Mutating an antibody Fv against an ACT domain-containing protein

The target, an ACT domain-containing protein from Pseudomonadota: MSSVLALKRNSSTVRYCFEADAEPGVLPRALELLAKRGLVPARVFAQADADLLSVEIEVEGLEPDTADHVGHCLSQIVGVRQTF

The starting Fv: VH: EVQLVESGPALVKPTQTLTLTCSFSGFSLTTRTQGVSWIRQPPGKALEWLALISYRDGSDYITYSSSLKTRLTISKDTSKSQVVLTMTNMDPVDTATYYCARTHLFFDFDFGLILLWGRGTLVTVSS VL: QPVLTQPPSASGTPGQRVTISCSGSSSFNDDTLVSWYQQVPGTAPKLLIYGDSNRPSGVPDRFSGSKSATSASLAISGLQSEDEADYYCAAYYSSDGAYFVFGGGTKLTVL

Folding the sequences together gives this model.
């Protein structure tokens, strides 16, 4: 069971998927985490439904160690659920 | 925590219709990323995917195994957190353990993944 | 209808490395995502590898997956007696609606 799925699309592209409490700060914290590392997401999907926020963020040009670190940091965001 | 539990008859006669219920908790089928699949496994044999139900664009999104499509119907009751599978014209070769499983569909359904399986329920079709 | 072909059996001794192959039919390509499931006899399958090579939390790092344009492979290093199980590959397809295909399964015996 994990809080973030990390789907490798190719050797340097990862799509992160997580579910979180539908609170205003969750998505901004996820995006700020990327911005602090100089990463611009290629695609962002988010949908709130009742008290659940579903998020997918695709990032290109990642080295394997950086990809793992980003996944770990996303999992530490307050409100991210253990659903995977 | 996420849980899925299959229920239904242990014994079905040939030609009868099988109805199985998947009762789940810890997630809902009201968002596009959540789905439930049914998979079966005859004793000592391989896994076979049967059907998927999820949600897309305001309605149920349903797919079936192409070889069994004419015999299968899947539906959900979101208020009861249940998914129901119906399989018509049962035959002894349909004897199997039937599993329901939480399925994650990524946005735009370009990727999918079976995450967590129920314990399964054995259905015997006796001639 | 896509088909995934696995060897029916594999074996190894404790500490060795074993690989299990999964060969795809004509619809299988570089974009096809493969998952692996471990099934201990008498239990439900458990997700072992997803998206070709990703391990879910709680799966030991001695399990690894890889993928080519025509096949996928599961590798188990440092083989242990509890690894004795059936292993299934699965592929997701979406061109004609979402569906999954399982391989025939591989029975792994730890000698």
């Amino acid at each position: 069971m994990s809080s973030v799925l990390a789907l490798k699309r190719n050797s340097s592209t990862v799509r992160y998927c997580f579910e979180a409490d539908a609170e205003p700060g969750v998505l901004p914290r996820a995006l700020e985490l990327l911005a602090k590392r100089g990463l611009v997401p290629a695609r962002v999907f988010a949908q709130a439904d009742a008290d659940l926020l579903s998020v997918e963020i695709e990032v290109e040009g990642l080295e394997p160690d950086t990809a793992d670190h980003v996944g770990h940091c996303l999992s530490q965001i307050v409100g991210v659920r253990q659903t995977f | 925590e996420v849980q899925l539990v299959e229920s239904g008859p242990a014994l079905v006669k040939p030609t009868q219709t099988l109805t199985l219920t998947c009762s789940f908790s810890g997630f809902s089928l009201t968002t596009r990323t959540q789905g439930v699949s049914w998979i079966r496994q005859p004793p000592g044999k391989a896994l076979e995917w049967l059907a998927l139900i999820s949600y897309r664009d305001g309605s149920d999104y349903i797919t079936y195994s192409s070889s069994l499509k004419t015999r299968l119907t899947i539906s959900k009751d979101t208020s009861k957190s249940q998914v129901v599978l119906t399989m018509t014209n049962m035959d002894p070769v349909d004897t199997a353990t039937y599993y329901c499983a939480r399925t994650h569909l990524f946005f735009d359904f370009d990727f999918g993944l079976i995450l967590l399986w129920g314990r399964g329920t054995l259905v015997t079709v006796s001639s | 209808q896509p088909v995934l072909t696995q060897p029916p059996s594999a074996s190894g001794t404790p500490g060795q490395r074993v690989t299990i192959s999964c060969s795809g039919s004509s619809s299988f390509n570089d974009d096809t995502l493969v998952s692996w499931y471990q099934q201990v006899p008498g239990t439900a399958p458990k997700l072992l590898i997803y998206g070709d090579s990703n391990r879910p939390s709680g799966v030991p790092d001695r399990f690894s997956g890889s993928k080519s344009a025509t096949s996928a492979s599961l590798a188990i290093s440092g083989l242990q007696s509890e690894d004795e199980a059936d292993y299934y590959c699965a592929a997701y397809y979406s061109s004609d609606g979402a569906y999954f295909v399982f391989g025939g399964g591989t029975k792994l015996t730890v000698l």

The site lies mostly on the target's strands. It offers hydrophobic side chains (Leu5, Leu7, Cys17, Phe45, Phe84) among basic ones (Lys8, Arg9, Arg15, Arg43) and acidic ones (Glu19, Asp49, Glu56). All structures and binding outcomes here are computer predictions, not measurements.

Binder residues are marked VH or VL and numbered sequentially along each chain; unmarked residues are the target's. Each step mutates the reference, the best design so far, and is compared with it.

1. Q: Say whether VH p.Ser54Gly with VH p.Arg56Lys hurts or helps binding. A: Neither, by prediction, so the starting design remains the reference. Neither CDR-H2 position contacts the target steadily, before or after. Elsewhere VH His104 leaves Cys17 and VH Asp110 loses its salt bridge to Arg9, at no evident cost.

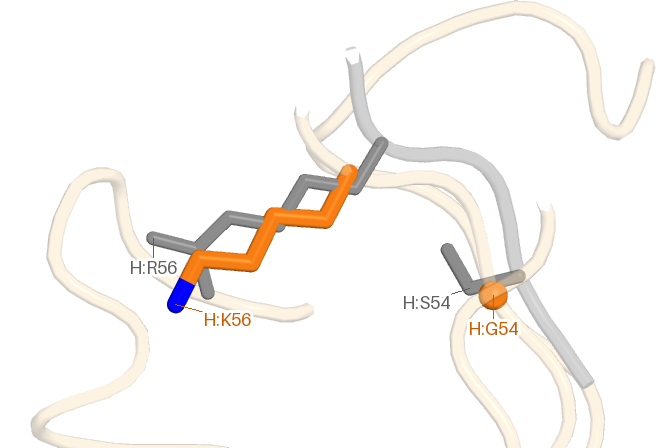
VH p.Ser54Gly and VH p.Arg56Lys, with old side chains gray and new ones orange; target residues, blue in close-ups, are too distant to appear here. Each close-up shows one of several predicted models, with close polar atoms joined by dashes; the discussion ignores those that don't recur across predictions.

2. Q: What would you expect from VH p.Thr30Met with VH p.Leu115Ile? A: Expect weaker binding; the reference stays. VH Thr30 hydrogen-bonds to Asp49, and VH Leu115 rests against Leu5 and Phe84. The mutant cannot be placed reliably, so the missing hydroxyl and the altered branching are only possible causes.

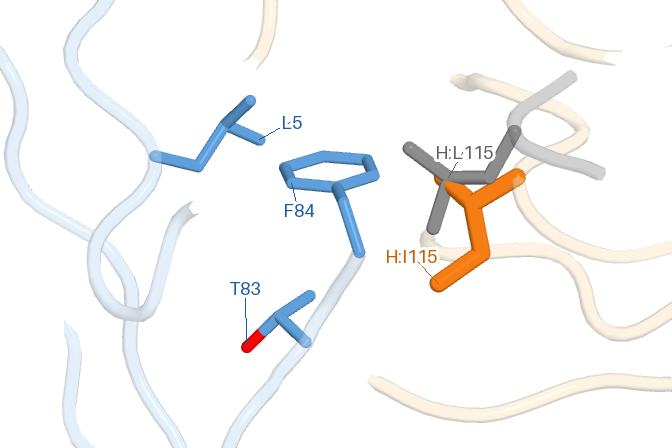
VH p.Leu115Ile beside target Leu5, Thr83 and Phe84.

3. Q: Might VH p.Thr30Ser with VL p.Ser53Arg make this a weaker binder? A: Yes, weaker as modelled, and both are dropped. Serine could in principle keep VH Thr30's bond to Asp49, while VL Ser53 has no lasting contact to lose. The new complex is uncertain, and the contacts do not explain the decline.

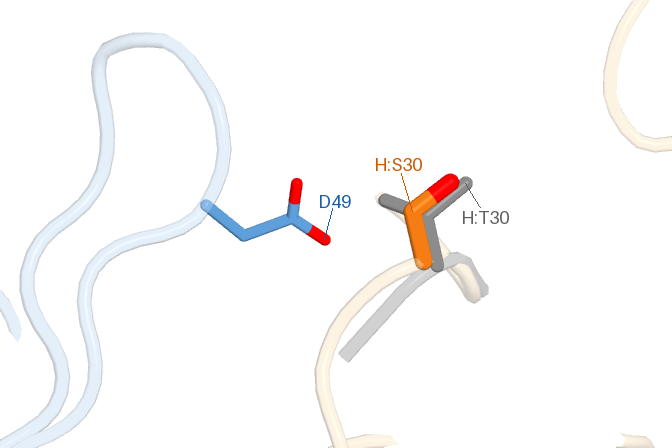
VH p.Thr30Ser beside target Asp49.

4. Q: Rate VH p.Arg102Ser, VH p.Phe107Leu and VH p.Leu113Tyr together: helps, hurts, or neutral? A: Hurts predicted binding, so none is kept. In the reference, VH Arg102 pairs with Glu19 and bonds to the Thr83 backbone, VH Phe107 meets Phe45, and VH Leu113 meets Leu5. With no dependable structure, any of these CDR-H3 changes could be responsible.

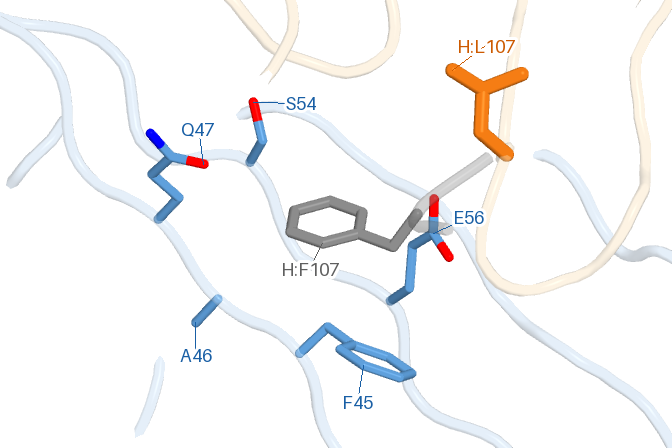
VH p.Phe107Leu, overlaid on the earlier pose, near target Phe45, Gln47 and Glu56.

5. Q: Is complex formation favoured or disfavoured by VH p.Phe107Arg, VH p.Phe111Tyr and VL p.Asn54Glu? A: Favoured, the prediction says, and this becomes the reference. VH Arg107 keeps the Phe45 and Glu56 contacts and adds a bond from its backbone to Arg15. VH Tyr111 retains Leu7 but leaves Arg9. In CDR-L2, VL Glu54 trades a hydrogen bond to the Ala6 backbone for a salt bridge with Lys8, despite the like charge of nearby Asp68. That pairing plausibly helps, though this step cannot apportion credit.

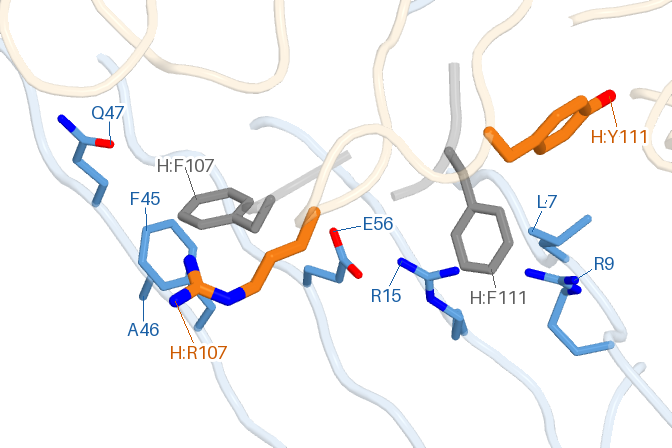
VH p.Phe107Arg and VH p.Phe111Tyr among target Leu7, Arg9, Arg15, Phe45 and Glu56.

6. Q: Say whether VH p.Asp110Tyr, VH p.Leu113Tyr and VL p.Leu33Tyr hurt or help. A: They hurt predicted binding badly and are discarded. VH Asp110 bridges Arg9 and Arg15, VH Leu113 touches Leu5, and VL Leu33 lies against Leu7 and Arg9. No trustworthy arrangement emerges; the tyrosines remove a complementary charge and may crowd the site.

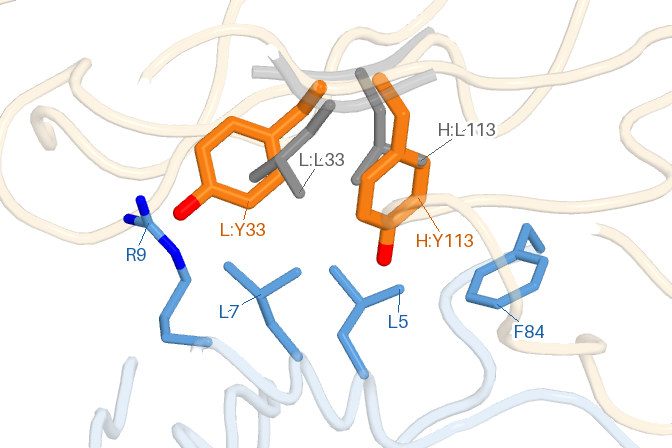
VL p.Leu33Tyr and VH p.Leu113Tyr, overlaid on the earlier pose, near target Leu5, Leu7, Arg9 and Phe84.

7. Q: What would you expect from VH p.Arg107Asn with VL p.Gly51Arg? A: Expect much weaker binding; the reference holds. VH Arg107 leans on Phe45, while VL Gly51 just grazes Leu7. There may be no room for arginine where glycine sits, but the mutant's placement is too uncertain to tell.

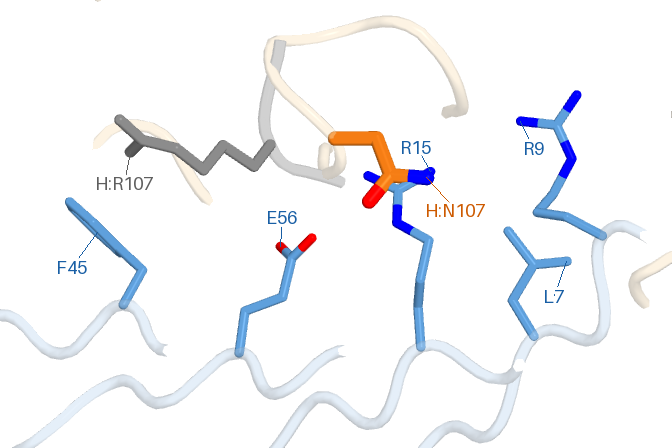
VH p.Arg107Asn, overlaid on the earlier pose, near target Arg15, Phe45 and Glu56.

8. Q: Could you tell me whether VH p.Arg102Gln, VH p.Phe106Tyr and VL p.Tyr50Met make a weaker binder? A: Yes, far weaker by prediction, so none carries forward. VH Arg102 contacts Thr83, and VH Phe106 nestles among Leu5, Leu7, Arg15 and Cys17. The framework's VL Tyr50 covers Leu5 and Ala6 and bonds to the Ala6 backbone. Burying a new hydroxyl or losing that bond could be costly, though no reliable structure shows it.

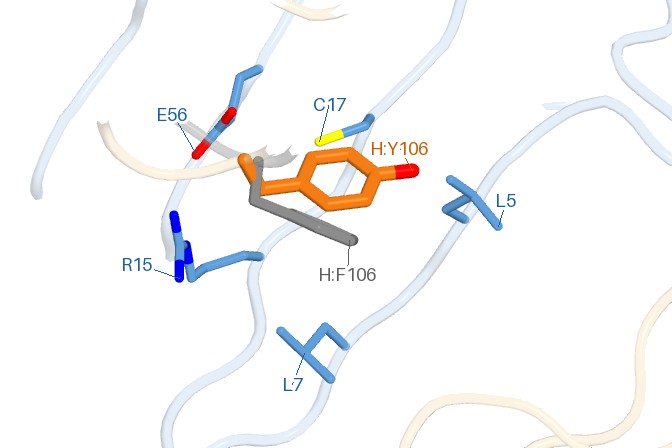
VH p.Phe106Tyr, overlaid on the earlier pose, among target Leu5, Leu7, Arg15 and Cys17.

9. Q: Rate VH p.Asp110Glu with VL p.Leu33Val: helps, hurts, or neutral? A: Hurts computed binding greatly; the reference is unchanged. The acid bridging Arg9 and Arg15 grows longer, and the hydrophobic side chain against Leu7 and Arg9 shrinks. The complex is left unresolved, but the result suggests that reach matters at one or both positions.

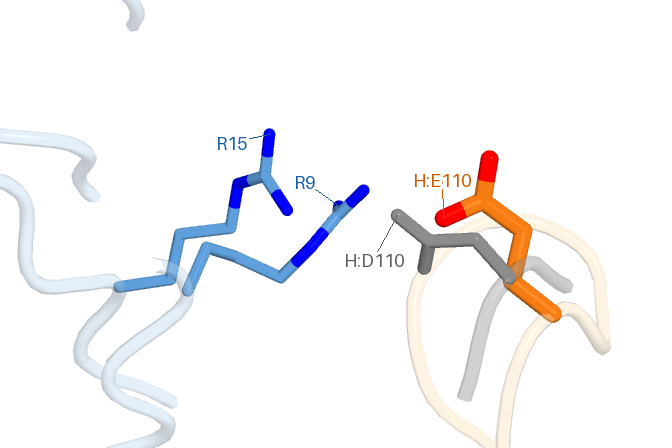
VH p.Asp110Glu beside target Arg9 and Arg15.

10. Q: Is complex formation favoured or disfavoured by VH p.Arg107Ser with VL p.Pro56Leu? A: Favoured as modelled, and both enter the reference. VH Ser107 still touches Phe45, and its hydroxyl bonds to Arg43 and Glu56. VL Leu56 takes over proline's contact with Phe84, while VH Asp108 gains a salt bridge to Arg15. Either the polar network or the leucine's fit may account for the gain.

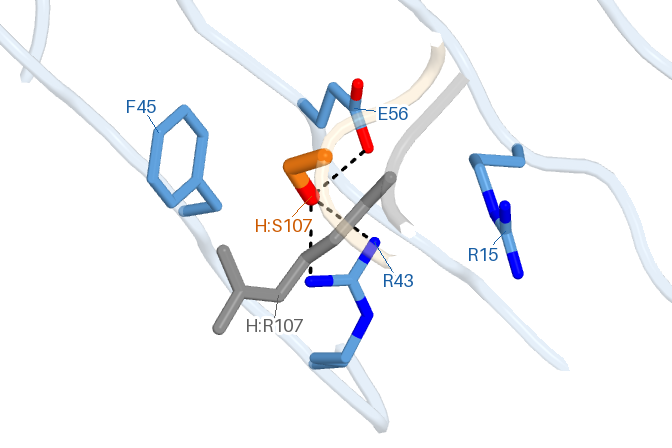
VH p.Arg107Ser among target Arg15, Arg43, Phe45 and Glu56.

11. Q: Say whether VH p.Ser107Arg with VL p.Ser53Asp hurts or helps. A: Neither, by prediction; the reference stays. VH Arg107 gives up serine's side-chain bonds and brings positive charge near Arg43, but VH Asp108 gains a salt bridge to Arg43, perhaps compensating. VL position 53 still has no stable partner.

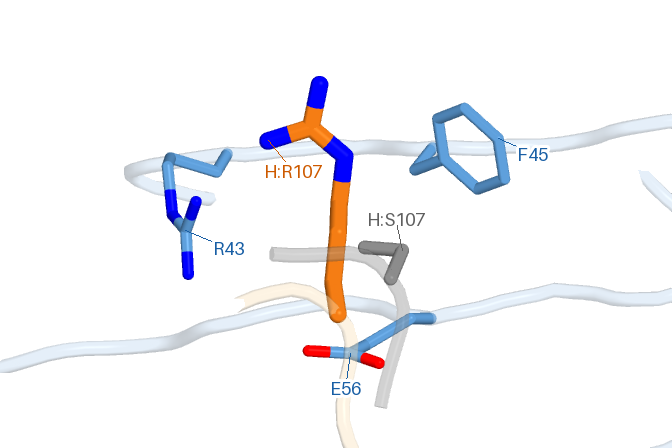
VH p.Ser107Arg beside target Arg43, Phe45 and Glu56.

12. Q: What would you expect from VH p.Arg32Trp, VH p.Phe106His and VL p.Tyr50Trp? A: Expect far weaker binding, so all are dropped. VH Trp32 keeps the contacts with Phe45 and Gln47. VH His106 stays against Leu7 and Cys17, leaves Glu56 and hydrogen-bonds to Arg15. VL Trp50 reaches Leu7 but loses the bond to the Ala6 backbone, and VL Leu56 leaves Phe84. Those losses, or a polar ring in hydrophobic surroundings, may outweigh the new contacts.

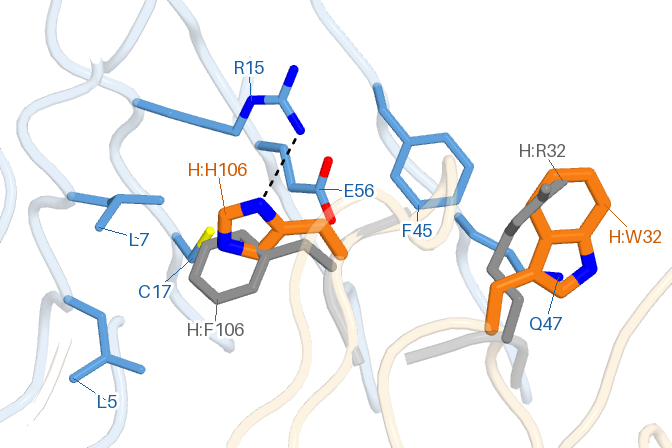
VH p.Phe106His and VH p.Arg32Trp among target Leu7, Arg15, Cys17, Phe45 and Gln47.

13. Q: Might VH p.Ser107Arg with VH p.Phe109Asp make this a weaker binder? A: Not weaker; predicted stronger, in fact, and it becomes the reference. VH Arg107 disengages, losing serine's contacts with Arg43, Phe45 and Glu56. Where VH Phe109 has no regular partner, VH Asp109 lies against Leu7 and takes over the Arg9 and Arg15 salt bridges from VH Asp110. VH Arg32 now pairs with Glu56, and VH Thr31 and VH Thr33 meet Ser54, while VH Arg102 loses Glu19. Step 11 suggests that the aspartate drives the gain, though it is never tried alone.

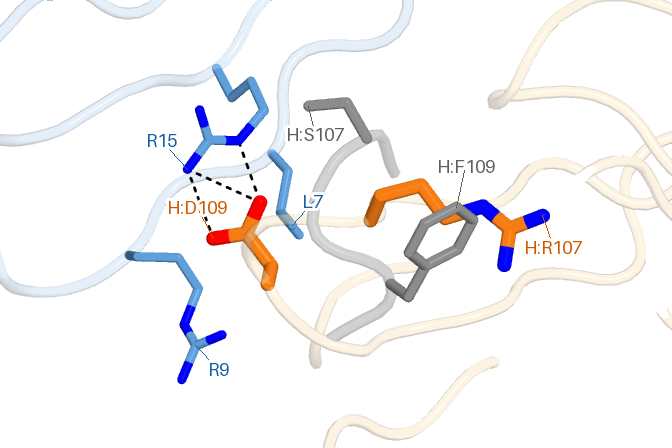
VH p.Ser107Arg and VH p.Phe109Asp, with the old binder overlaid on the new pose, near target Leu7, Arg9 and Arg15.

14. Q: Rate VH p.Phe106Arg with VH p.Leu113Ala: helps, hurts, or neutral? A: Hurts predicted binding severely, and neither is kept. Both original residues touch Leu5, and VH Phe106 also covers Leu7 and Cys17. Without a credible complex, we can only infer that lost hydrophobic contact, or added positive charge near Arg9 and Arg15, is costly.

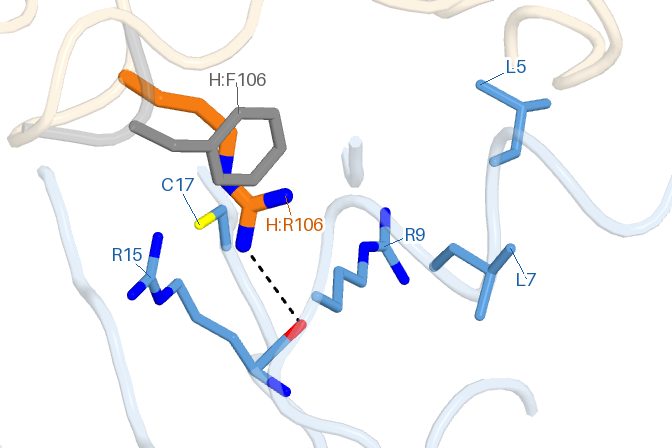
VH p.Phe106Arg among target Leu5, Leu7, Arg9, Arg15 and Cys17.

15. Q: Is complex formation favoured or disfavoured by VL p.Glu54Leu? A: Strongly disfavoured as computed, so the reference keeps glutamate. Leucine touches Leu7 and Lys8 but cannot form the Lys8 salt bridge. VH Asp109 also loses its salt bridge to Arg9, and VL Leu33 leaves Leu7. This lone mutation suggests that pairing with Lys8 outweighs any repulsion from Asp68.

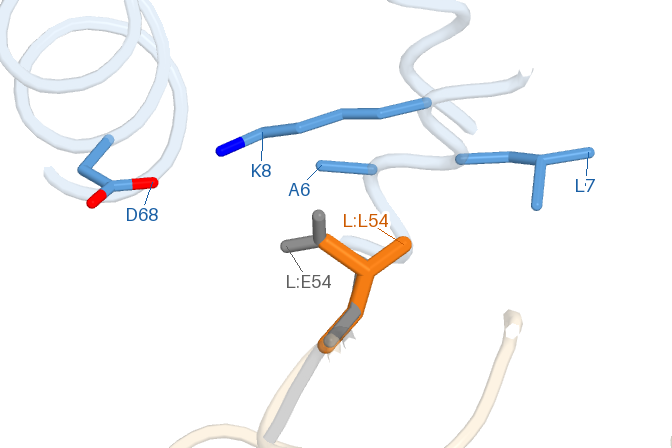
VL p.Glu54Leu beside target Ala6, Leu7, Lys8 and Asp68.

16. Q: Say whether VH p.Thr30His hurts or helps. A: Helps predicted binding, and it joins the reference. In CDR-H1, VH His30 keeps its backbone bond to Gln47 but loses threonine's bond to Asp49. VH Ser28 now rests on Asp49, the backbone of VL Ser57 bonds to Ser2, and VH Arg102 releases the Thr83 backbone. Histidine adds no contact itself, so its benefit may be indirect.

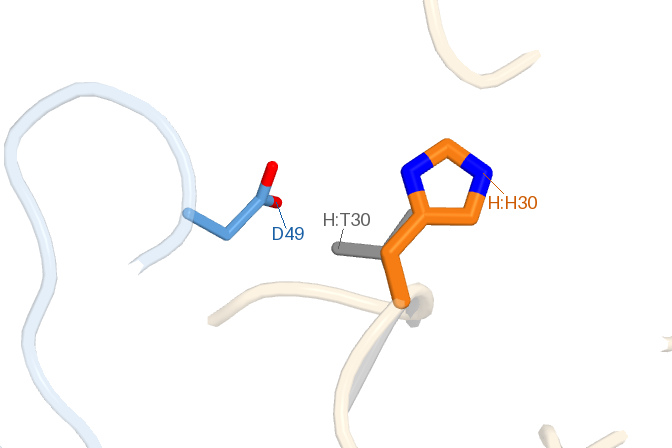
VH p.Thr30His beside target Asp49.

The best design comes from step 16 and is predicted to bind far better than the start. It carries VH p.Thr30His, VH p.Phe107Arg, VH p.Phe109Asp, VH p.Phe111Tyr, VL p.Asn54Glu and VL p.Pro56Leu.

Its sequence: VH: EVQLVESGPALVKPTQTLTLTCSFSGFSLHTRTQGVSWIRQPPGKALEWLALISYRDGSDYITYSSSLKTRLTISKDTSKSQVVLTMTNMDPVDTATYYCARTHLFRDDDYGLILLWGRGTLVTVSS VL: QPVLTQPPSASGTPGQRVTISCSGSSSFNDDTLVSWYQQVPGTAPKLLIYGDSERLSGVPDRFSGSKSATSASLAISGLQSEDEADYYCAAYYSSDGAYFVFGGGTKLTVL

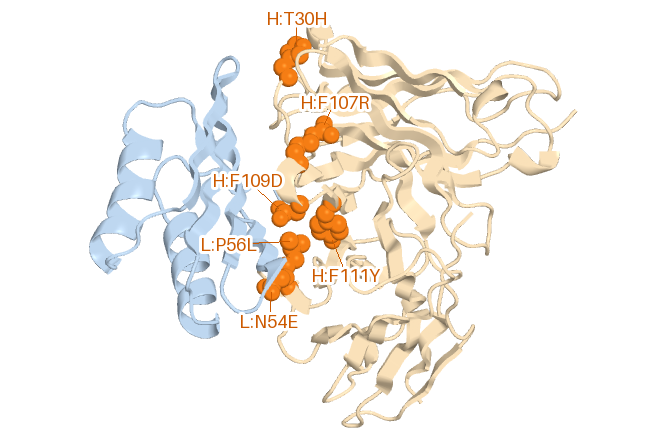
The final complex, with the target pale blue, the binder pale orange and side chains that differ from the start as orange spheres.

What does this target want? The predictions favour hydrophobic cover over Leu5, Leu7, Cys17 and Phe84. That comes from rings at VH His104, VH Phe106, VH Tyr111 and VL Tyr50, which also bonds to the Ala6 backbone, and from leucines at VH 115, VL 33 and VL 56.

Around that patch they favour acids facing the target's bases: VH Asp108 for Arg15 and Arg43, VH Asp109 for Arg9 and Arg15, and, on the most direct evidence, VL Glu54 for Lys8. In CDR-H1, VH Arg32 pairs with Glu56, and histidine outdoes threonine at VH 30. VH 107 accommodates either serine or arginine.

The predictions argue against replacing VL Glu54 with leucine. They also caution against more polar side chains at VH 106 and against replacing VL Tyr50, VL Leu33 or VH Leu113, although these warnings rest on combined mutations only.